The target was a co-chaperone DjlA N-terminal domain-containing protein from unclassified Bacteroidota.

Target sequence: MNFKDYYTAIGRLVYAIAKADGSIQTEESAKIFHFVISQIVNLEKDSGGTGKNALEAFNTEREFHRLKKMNATVQEAYNGFVDFLDKNKQHFDGKMKKTCLDIMEKVAMAYNGVEDPEKAIIDKVKEKINSI

Starting nanobody, numbered sequentially along the chain: QVQLQESGGGLVQPGGSLRLSCSASGSGIVVAFYGWYRQALGKQRELVANIAISGYAEYIDSVKGRFTISRDNAKNMVYLQMNSLKPEDTAVYFCNAFVLFLGRGGRAEEYWGQGTQVTVSS

Computed backbone of the complex, before any changes:
Amino acid sequence: MNFKDYYTAIGRLVYAIAKADGSIQTEESAKIFHFVISQIVNLEKDSGGTGKNALEAFNTEREFHRLKKMNATVQEAYNGFVDFLDKNKQHFDGKMKKTCLDIMEKVAMAYNGVEDPEKAIIDKVKEKINSI
Amino acid sequence: QVQLQESGGGLVQPGGSLRLSCSASGSGIVVAFYGWYRQALGKQRELVANIAISGYAEYIDSVKGRFTISRDNAKNMVYLQMNSLKPEDTAVYFCNAFVLFLGRGGRAEEYWGQGTQVTVSS
């Protein structure tokens, strides 16, 4: 599996949650990407890597901003994430599943006070990740 | 250890321009994001602009069209070009960097500069 494509798909996931919450503010985006990059560095650290694949983590931020510039819908971003999961399920290991779930939880917590739209997407993503 | 050093602040008349610079020192680092923050007297520090390693930049609404953030990755430098300055832009401006340490299992840490004063006054 290509880490560029995995991190790009995480950008779609982050966008879907942020868009479901409502407007996406610059300071909130900055905090989210500080956290996302930290999680990716931790994933490489836990796999015994040197962090070299962490440079591909900028594809998460790139994809998020691409979707924001296009004013993509929650459904479009979610579908793009699910398409990645479906195409890569044989290579999507437990560490990658956990990383996606951890990022999703932290992004949702950053938008804490708007529950219903985010919860629907979170539940759909959890169900999909657990089915594969 | 990473140190951030700002420069380029000063006193300027309304409508004037200033260019802030910040250098990041350290070996074996990749700066994932630079940010410029400002803090006016008696107020909380606020984000002004942020720029990713890709060059993608975002701004708060009050400075869009007037300020431009840019970075030179080879030199580990970030800049803030401030045009059409207003008295409301008067503040201490802080450089911020979110740094990746590649090697020895990698980690990410946030660093702040000491700040540089920008004063916009007649």

Nothing was tested at the bench, so every structure and every effect on binding here is a computed prediction.

## Design 1: Y56→W/L102→D

In the starting binder, which served as the first baseline, Y56 in CDR2 rested against target H65, and L102 in CDR3 against target G51 and L55. With Y56→W/L102→D, the complex was predicted to form less readily, and both swaps were dropped. No reliable binding pose emerged. An aspartate beside a leucine side chain is a plausible culprit, but the bulkier tryptophan could also have been responsible.

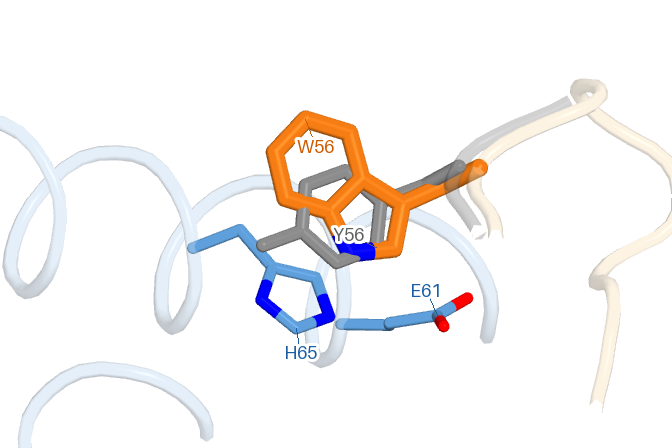
Y56→W near target E61 and H65, with the old side chain in gray, the new one in orange and target residues in blue. Dashes in these pictures mark polar contacts in a single prediction; the text follows the consensus of the predictions, so the two can differ.

## Design 2: G103→R

The binder's G103, in CDR3, made a backbone-to-backbone hydrogen bond with target T50. Carrying G103→R, the binder was expected to attach less firmly, so glycine stayed. The variant could not be placed with confidence. Glycine allows backbone angles that other residues find costly, and the loop may have needed that freedom.

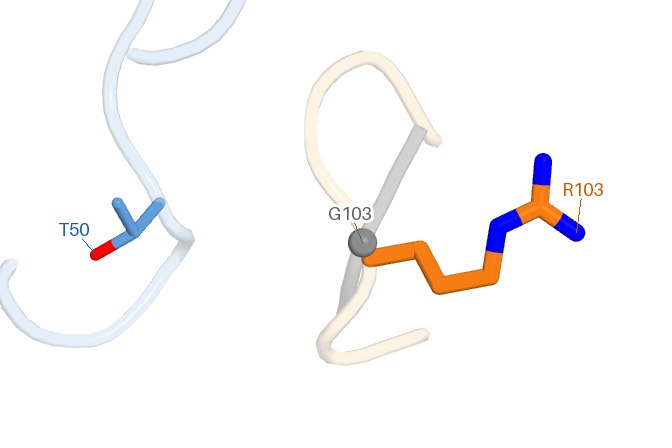
G103→R beside target T50.

## Design 3: Y59→F/G103→E

Y59 in CDR2 only grazed target T26, while G103 held its backbone bond to target T50. Y59→F/G103→E gave what was predicted to be a poorer binder than the baseline, and it was set aside. The pose was again uncertain. The two swaps were not separated, but setbacks with both charges at position 103 hinted that losing glycine mattered more than the charge.

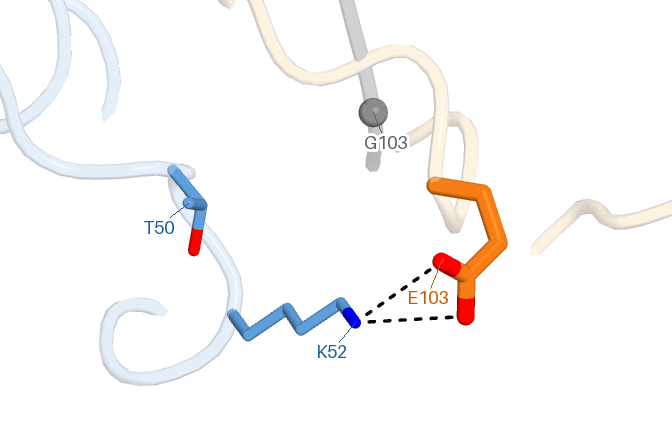
G103→E with target T50 and K52.

## Design 4: S54→A

S54 in CDR2 made only glancing contact with target E61. S54→A was likely a wash, and serine was retained. The alanine brushed target R62, and binder Y56 picked up a contact with that same arginine. The serine hydroxyl apparently contributed little.

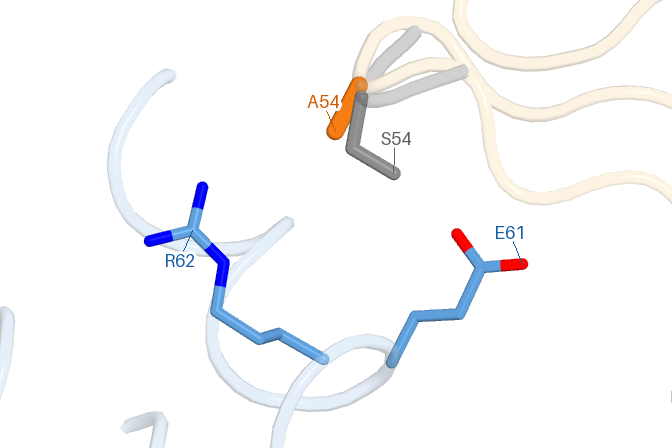
S54→A near target E61 and R62.

## Design 5: F98→I

F98 in CDR3 lay against H34 and I37 on a target helix. Predicted binding after F98→I was reduced, and the baseline stood. There was no dependable pose to inspect. Isoleucine is also hydrophobic, so the site probably needed the size or flat face of the phenyl ring as well.

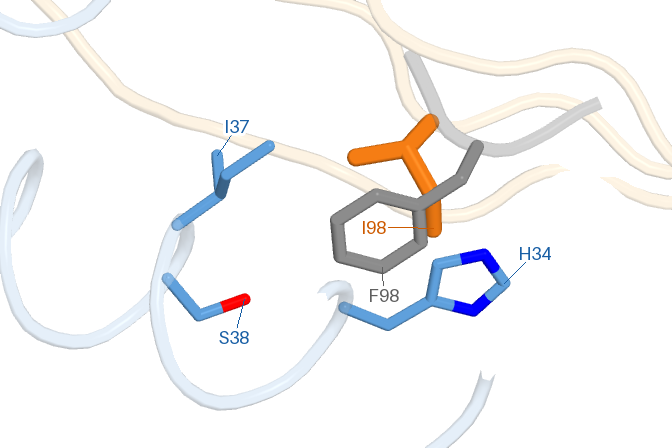
F98→I with target H34, I37 and S38.

## Design 6: R107→F

R107 in CDR3 sat at the fringe of the interface, just reaching target V41. With R107→F, the modelled complex formed about as readily as before, and the swap was not kept. The phenylalanine likewise only skimmed V41, while binder A32 lost its contact with target F58. A hydrophobic group presumably had little to offer where it could bury so little surface.

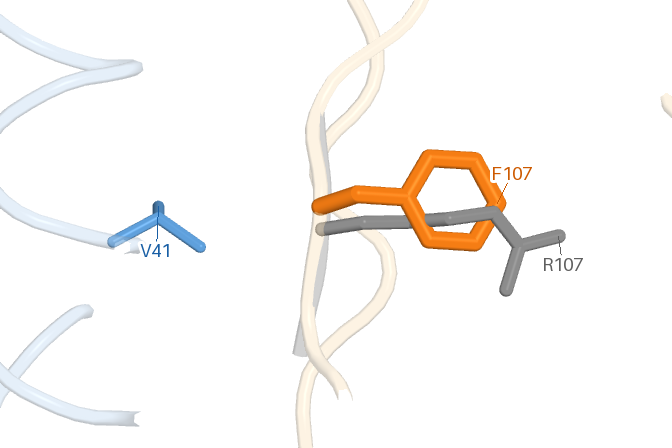
R107→F near target V41.

## Design 7: F98→E

This swap put an acid in place of the CDR3 ring that covered target H34 and I37. Carrying F98→E, the binder was predicted to hold on less firmly, so F98 remained. No trustworthy pose came out. Burying a carboxylate against isoleucine means stripping away its water with little in return, which may have compounded the loss of the ring.

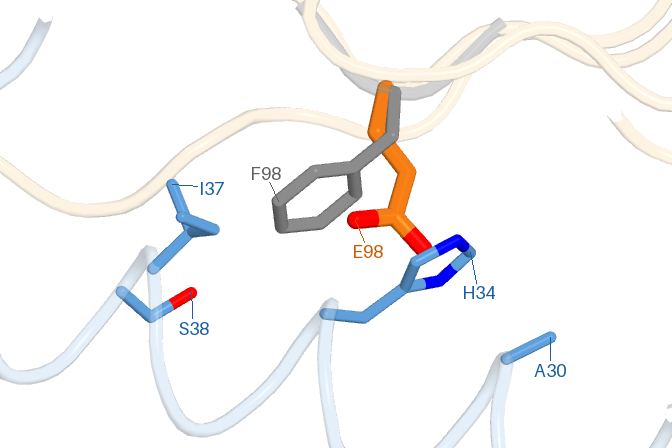
F98→E, laid onto the baseline's pose, with target A30, H34, I37 and S38.

## Design 8: Y59→Q

Here the binder's Y59, with its faint touch on target T26, was changed alone. Y59→Q left the design likely on par with the baseline and was not adopted. The glutamine made no consistent contact with the target, and the ring it replaced seemed to have mattered little.

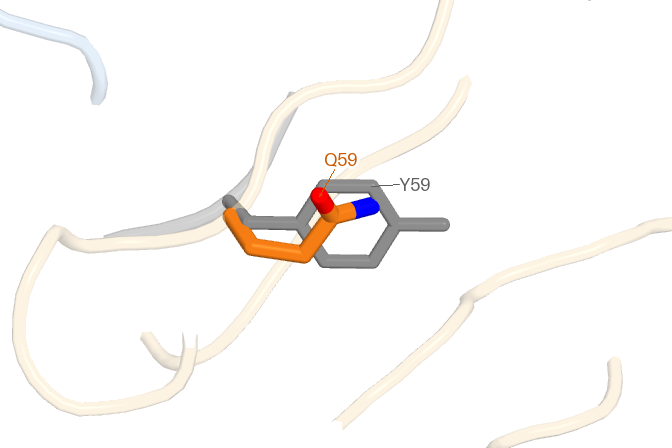
Y59→Q, with no target residue close enough to be drawn.

## Design 9: A32→F

A32 in CDR1 touched target F58 with its small side chain. A32→F was likely an improvement, and it became the new baseline. The ring reached target I37 and A57, and binder L100 gained a contact with target A54. The phenylalanine probably filled a nonpolar space between helices that alanine had left open. The backbone bond from binder G103 to target T50 disappeared, so a design could evidently advance without it.

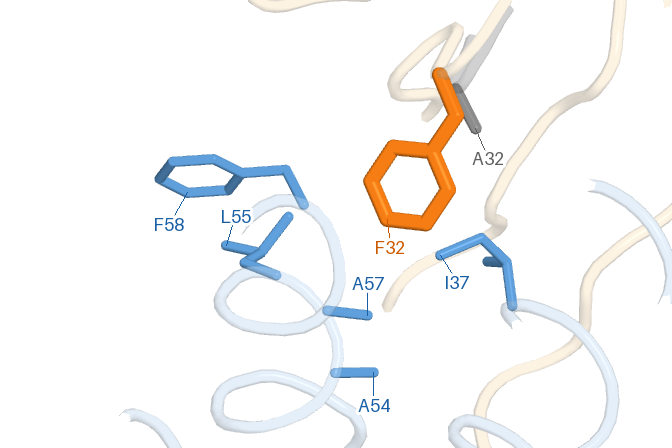
A32→F among target I37, A54, L55, A57 and F58.

## Design 10: E58→K

The binder's E58, in CDR2, leaned on target T26 and formed a salt bridge with target K68. Computed binding after E58→K was sharply reduced, and glutamate stayed. The variant had no convincing pose. The simplest reading was that reversing the charge turned attraction to K68 into repulsion.

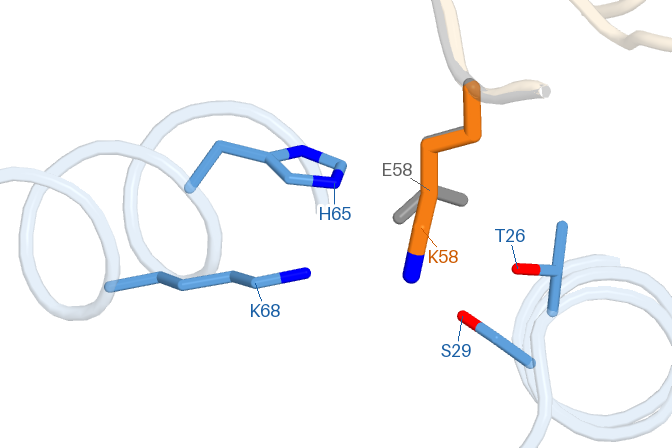
E58→K, laid onto the baseline's pose, with target T26, S29, H65 and K68.

## Design 11: G106→L

G106 in CDR3 scarcely reached target V41 and K45. With G106→L, the complex was predicted to form far more readily, and the swap joined F32 in the baseline. The leucine nestled among target V41, E44 and K45 on the helix and T50 and G51 in the adjoining loop. Binder L102 regained its contact with target G51, and the bond from binder G103 to target T50 returned.

The leucine seems to have plugged a vacant hollow and steadied the neighboring stretch of CDR3. Although E44 and K45 have charged tips, their carbon stems can make good walls for a hydrophobic side chain.

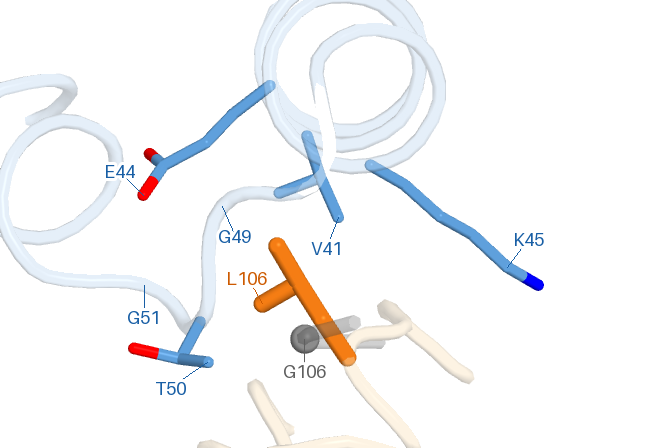
G106→L with target V41, E44, K45, G49, T50 and G51.

## Design 12: Y56→L/E110→Q

Y56 in CDR2 lay on target H65, and E110 in CDR3 just brushed target H34. Carrying Y56→L/E110→Q, the binder was expected to attach more firmly, and both swaps entered the baseline. L56 contacted target E61 as well as H65, while Q110 remained marginal. Three binder residues gave up contacts: A52 with target E61, E58 with target T26, and L100 with target A54. The leucine may have fitted the helix surface better, but removing the charge at 110 could also have helped, so neither swap could be credited alone.

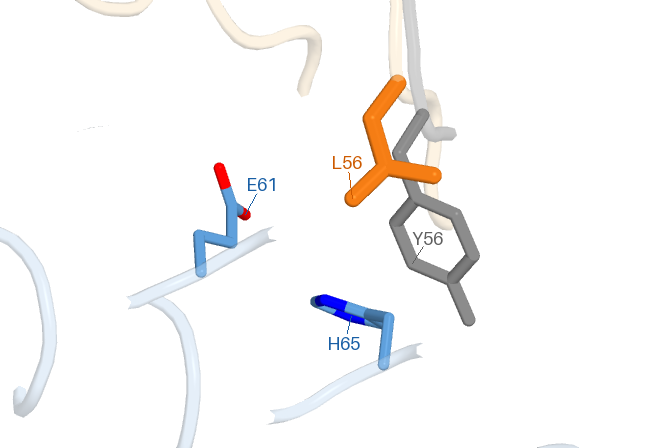
Y56→L beside target E61 and H65.

## Design 13: F98→H

The binder's F98 still sat against target H34 and I37. F98→H made for a far poorer predicted binder than the baseline and was discarded. The histidine touched target A30 and H34 and hydrogen-bonded to the latter, but it left I37, and the pose shifted. Binder F32 traded target L55 and A57 for H34, binder F33 traded target H34 for A30, and binder V30 gained target F58. A new hydrogen bond apparently could not replace the nonpolar ring that had helped hold the binder in register.

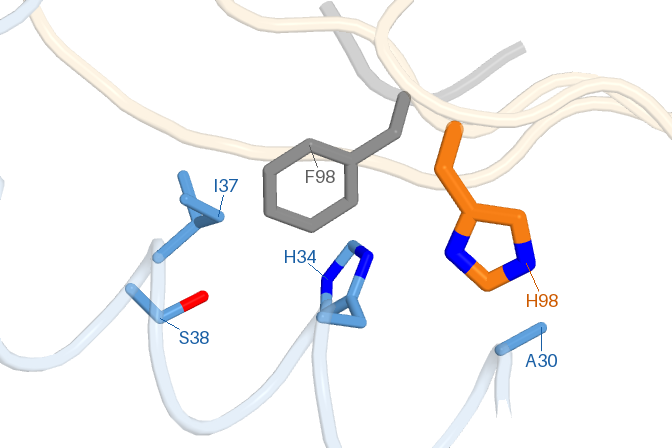
F98→H with target A30, H34, I37 and S38.

## Design 14: F32→A/L56→Y

By now binder F32 contacted target I37, L55, A57 and F58, and binder L56 contacted target E61 and H65. F32→A/L56→Y, which restored both starting residues, was likely a major setback and was not kept. A32 had no stable contact, and Y56 reached only H65. Binder E58 recovered target T26, while binder L100 lost target V41. Emptying the space around position 32 was a likely cause, though the two reversions were not tested apart.

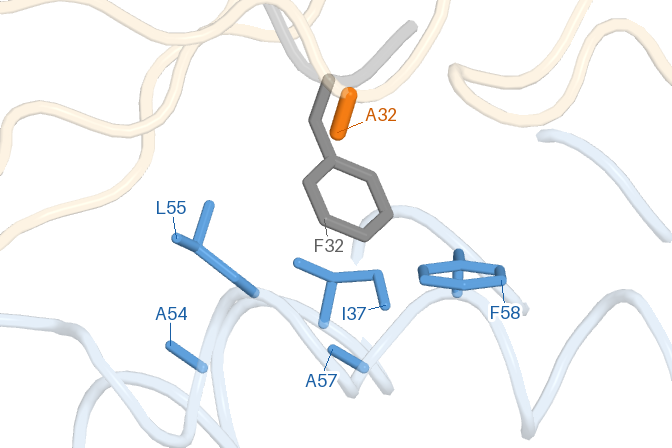
F32→A among target I37, A54, L55, A57 and F58.

## Design 15: F32→Y/F33→R

Next to F32 and its nonpolar pocket, the binder's F33 in CDR1 pressed against the target's own F33, along with H34, I37 and E61. Modelled binding after F32→Y/F33→R was greatly reduced, so both phenylalanines stayed.

Y32 kept target I37, A57 and F58 and hydrogen-bonded to the backbone of the last two, but lost L55. R33 exchanged its predecessor's packing for a salt bridge with target E61. Binder E58 regained target T26, and framework L47 lost a backbone hydrogen bond to target E27. The new polar bonds probably failed to repay the lost hydrophobic burial, although each swap's share was unclear.

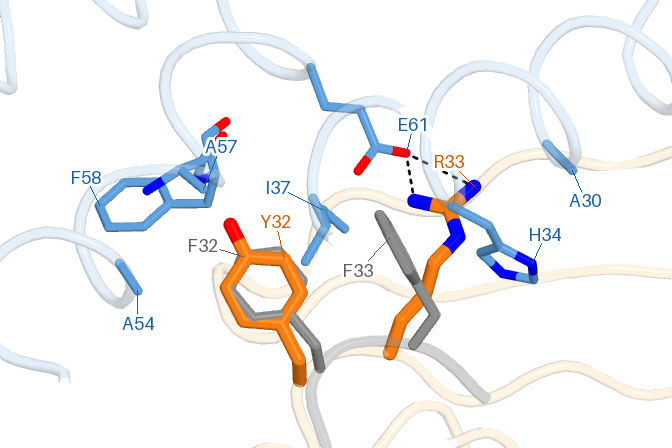
F32→Y/F33→R with target A30, H34, I37, A54, A57, F58 and E61.

## Design 16: F32→I/L106→D

Binder F32 bridged target I37 and the helix bearing F58, and binder L106 filled the hollow between target V41 and the T50 loop. With F32→I/L106→D, the complex was predicted to form much less readily, and the baseline held. No pose was reliable. Aspartate would have put a charge into that hollow, close to target E44, and isoleucine may have been too short to stand in for the ring.

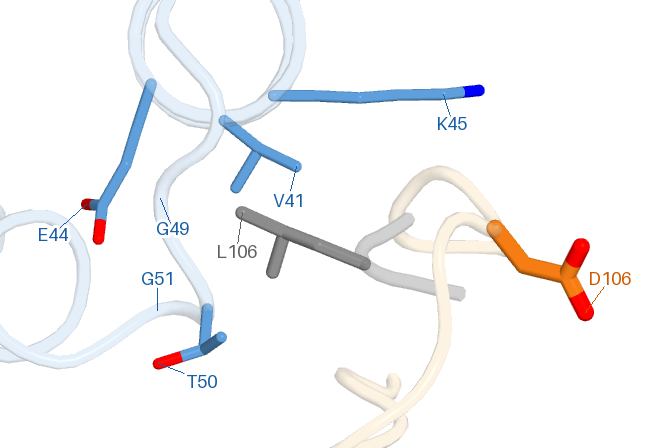
L106→D, laid onto the baseline's pose, with target V41, E44, K45, G49, T50 and G51.

## Design 17: F32→I/F98→S

The binder's F32 and F98 both touched target I37, one from CDR1 and the other from CDR3. Carrying F32→I/F98→S, the binder was expected to attach far less firmly, and neither swap was retained. Its placement was too uncertain for contacts to be read. Removing both rings presumably took away much of the packing around I37.

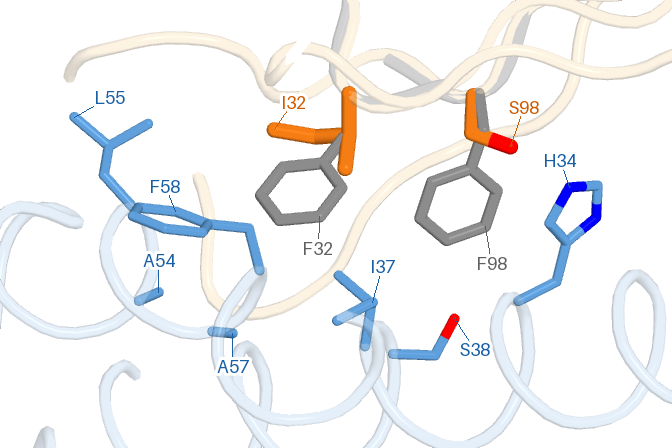
F32→I/F98→S, laid onto the baseline's pose, with target H34, I37, S38, A54, L55, A57 and F58.

## Design 18: R107→K

The binder's R107 still had only a light touch on target V41. R107→K yielded a design likely level with the baseline, so arginine stayed. Lysine grazed V41 in the same way. Together with the earlier phenylalanine swap, this suggested a tolerant position at the edge of the interface.

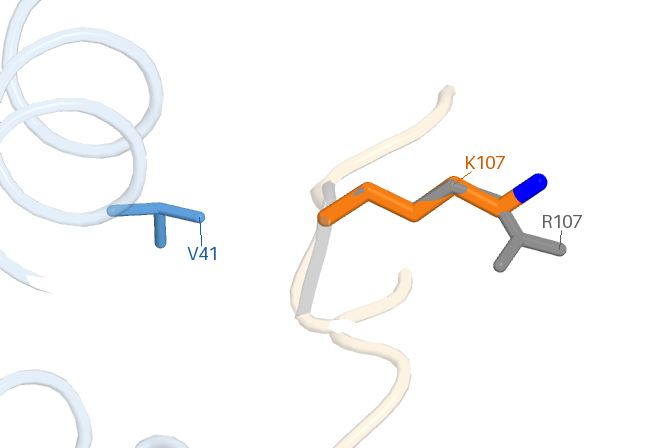
R107→K near target V41.

## The best design and what the target wanted

The best was design 12, which carried A32→F/Y56→L/G106→L/E110→Q relative to the start. It was predicted to be a far better binder than the starting nanobody, and its interface was modelled with confidence.

Final sequence: QVQLQESGGGLVQPGGSLRLSCSASGSGIVVFFYGWYRQALGKQRELVANIAISGLAEYIDSVKGRFTISRDNAKNMVYLQMNSLKPEDTAVYFCNAFVLFLGRGLRAEQYWGQGTQVTVSS

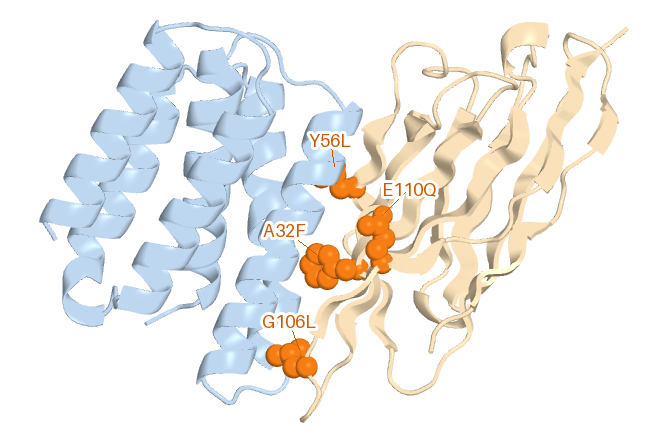
The whole final complex, with the target in pale blue, the binder in pale orange and the side chains that differ from the start as orange spheres.

The predictions favored a core of nonpolar aromatic rings, with binder F32, F33 and F98 gathered around target I37 and F32 extending to target L55, A57 and F58. They also favored leucine at binder position 106, tucked between the target's V41 helix and T50 loop, which gave the largest gain of any step. Nearby, the best design retained L102 against target G51 and L55, and a flexible G103 bonded to the backbone of target T50.

On the CDR2 side, the predictions preferred an acid at binder position 58 to pair with target K68. Leucine at 56, against target E61 and H65, was favored in company with Q110. Binder positions 54, 59 and 107 tolerated the swaps tried there alone but offered no gain.

The changes to avoid, by these predictions, were shrinking the core rings or making them polar, reversing the charge at binder position 58, and replacing G103. Aspartate at 102 or 106 also looked unfavorable, though each was seen only alongside another swap. Filling open space with a well-fitting hydrophobic side chain paid off in the models, while trading that packing for hydrogen bonds or a salt bridge did not.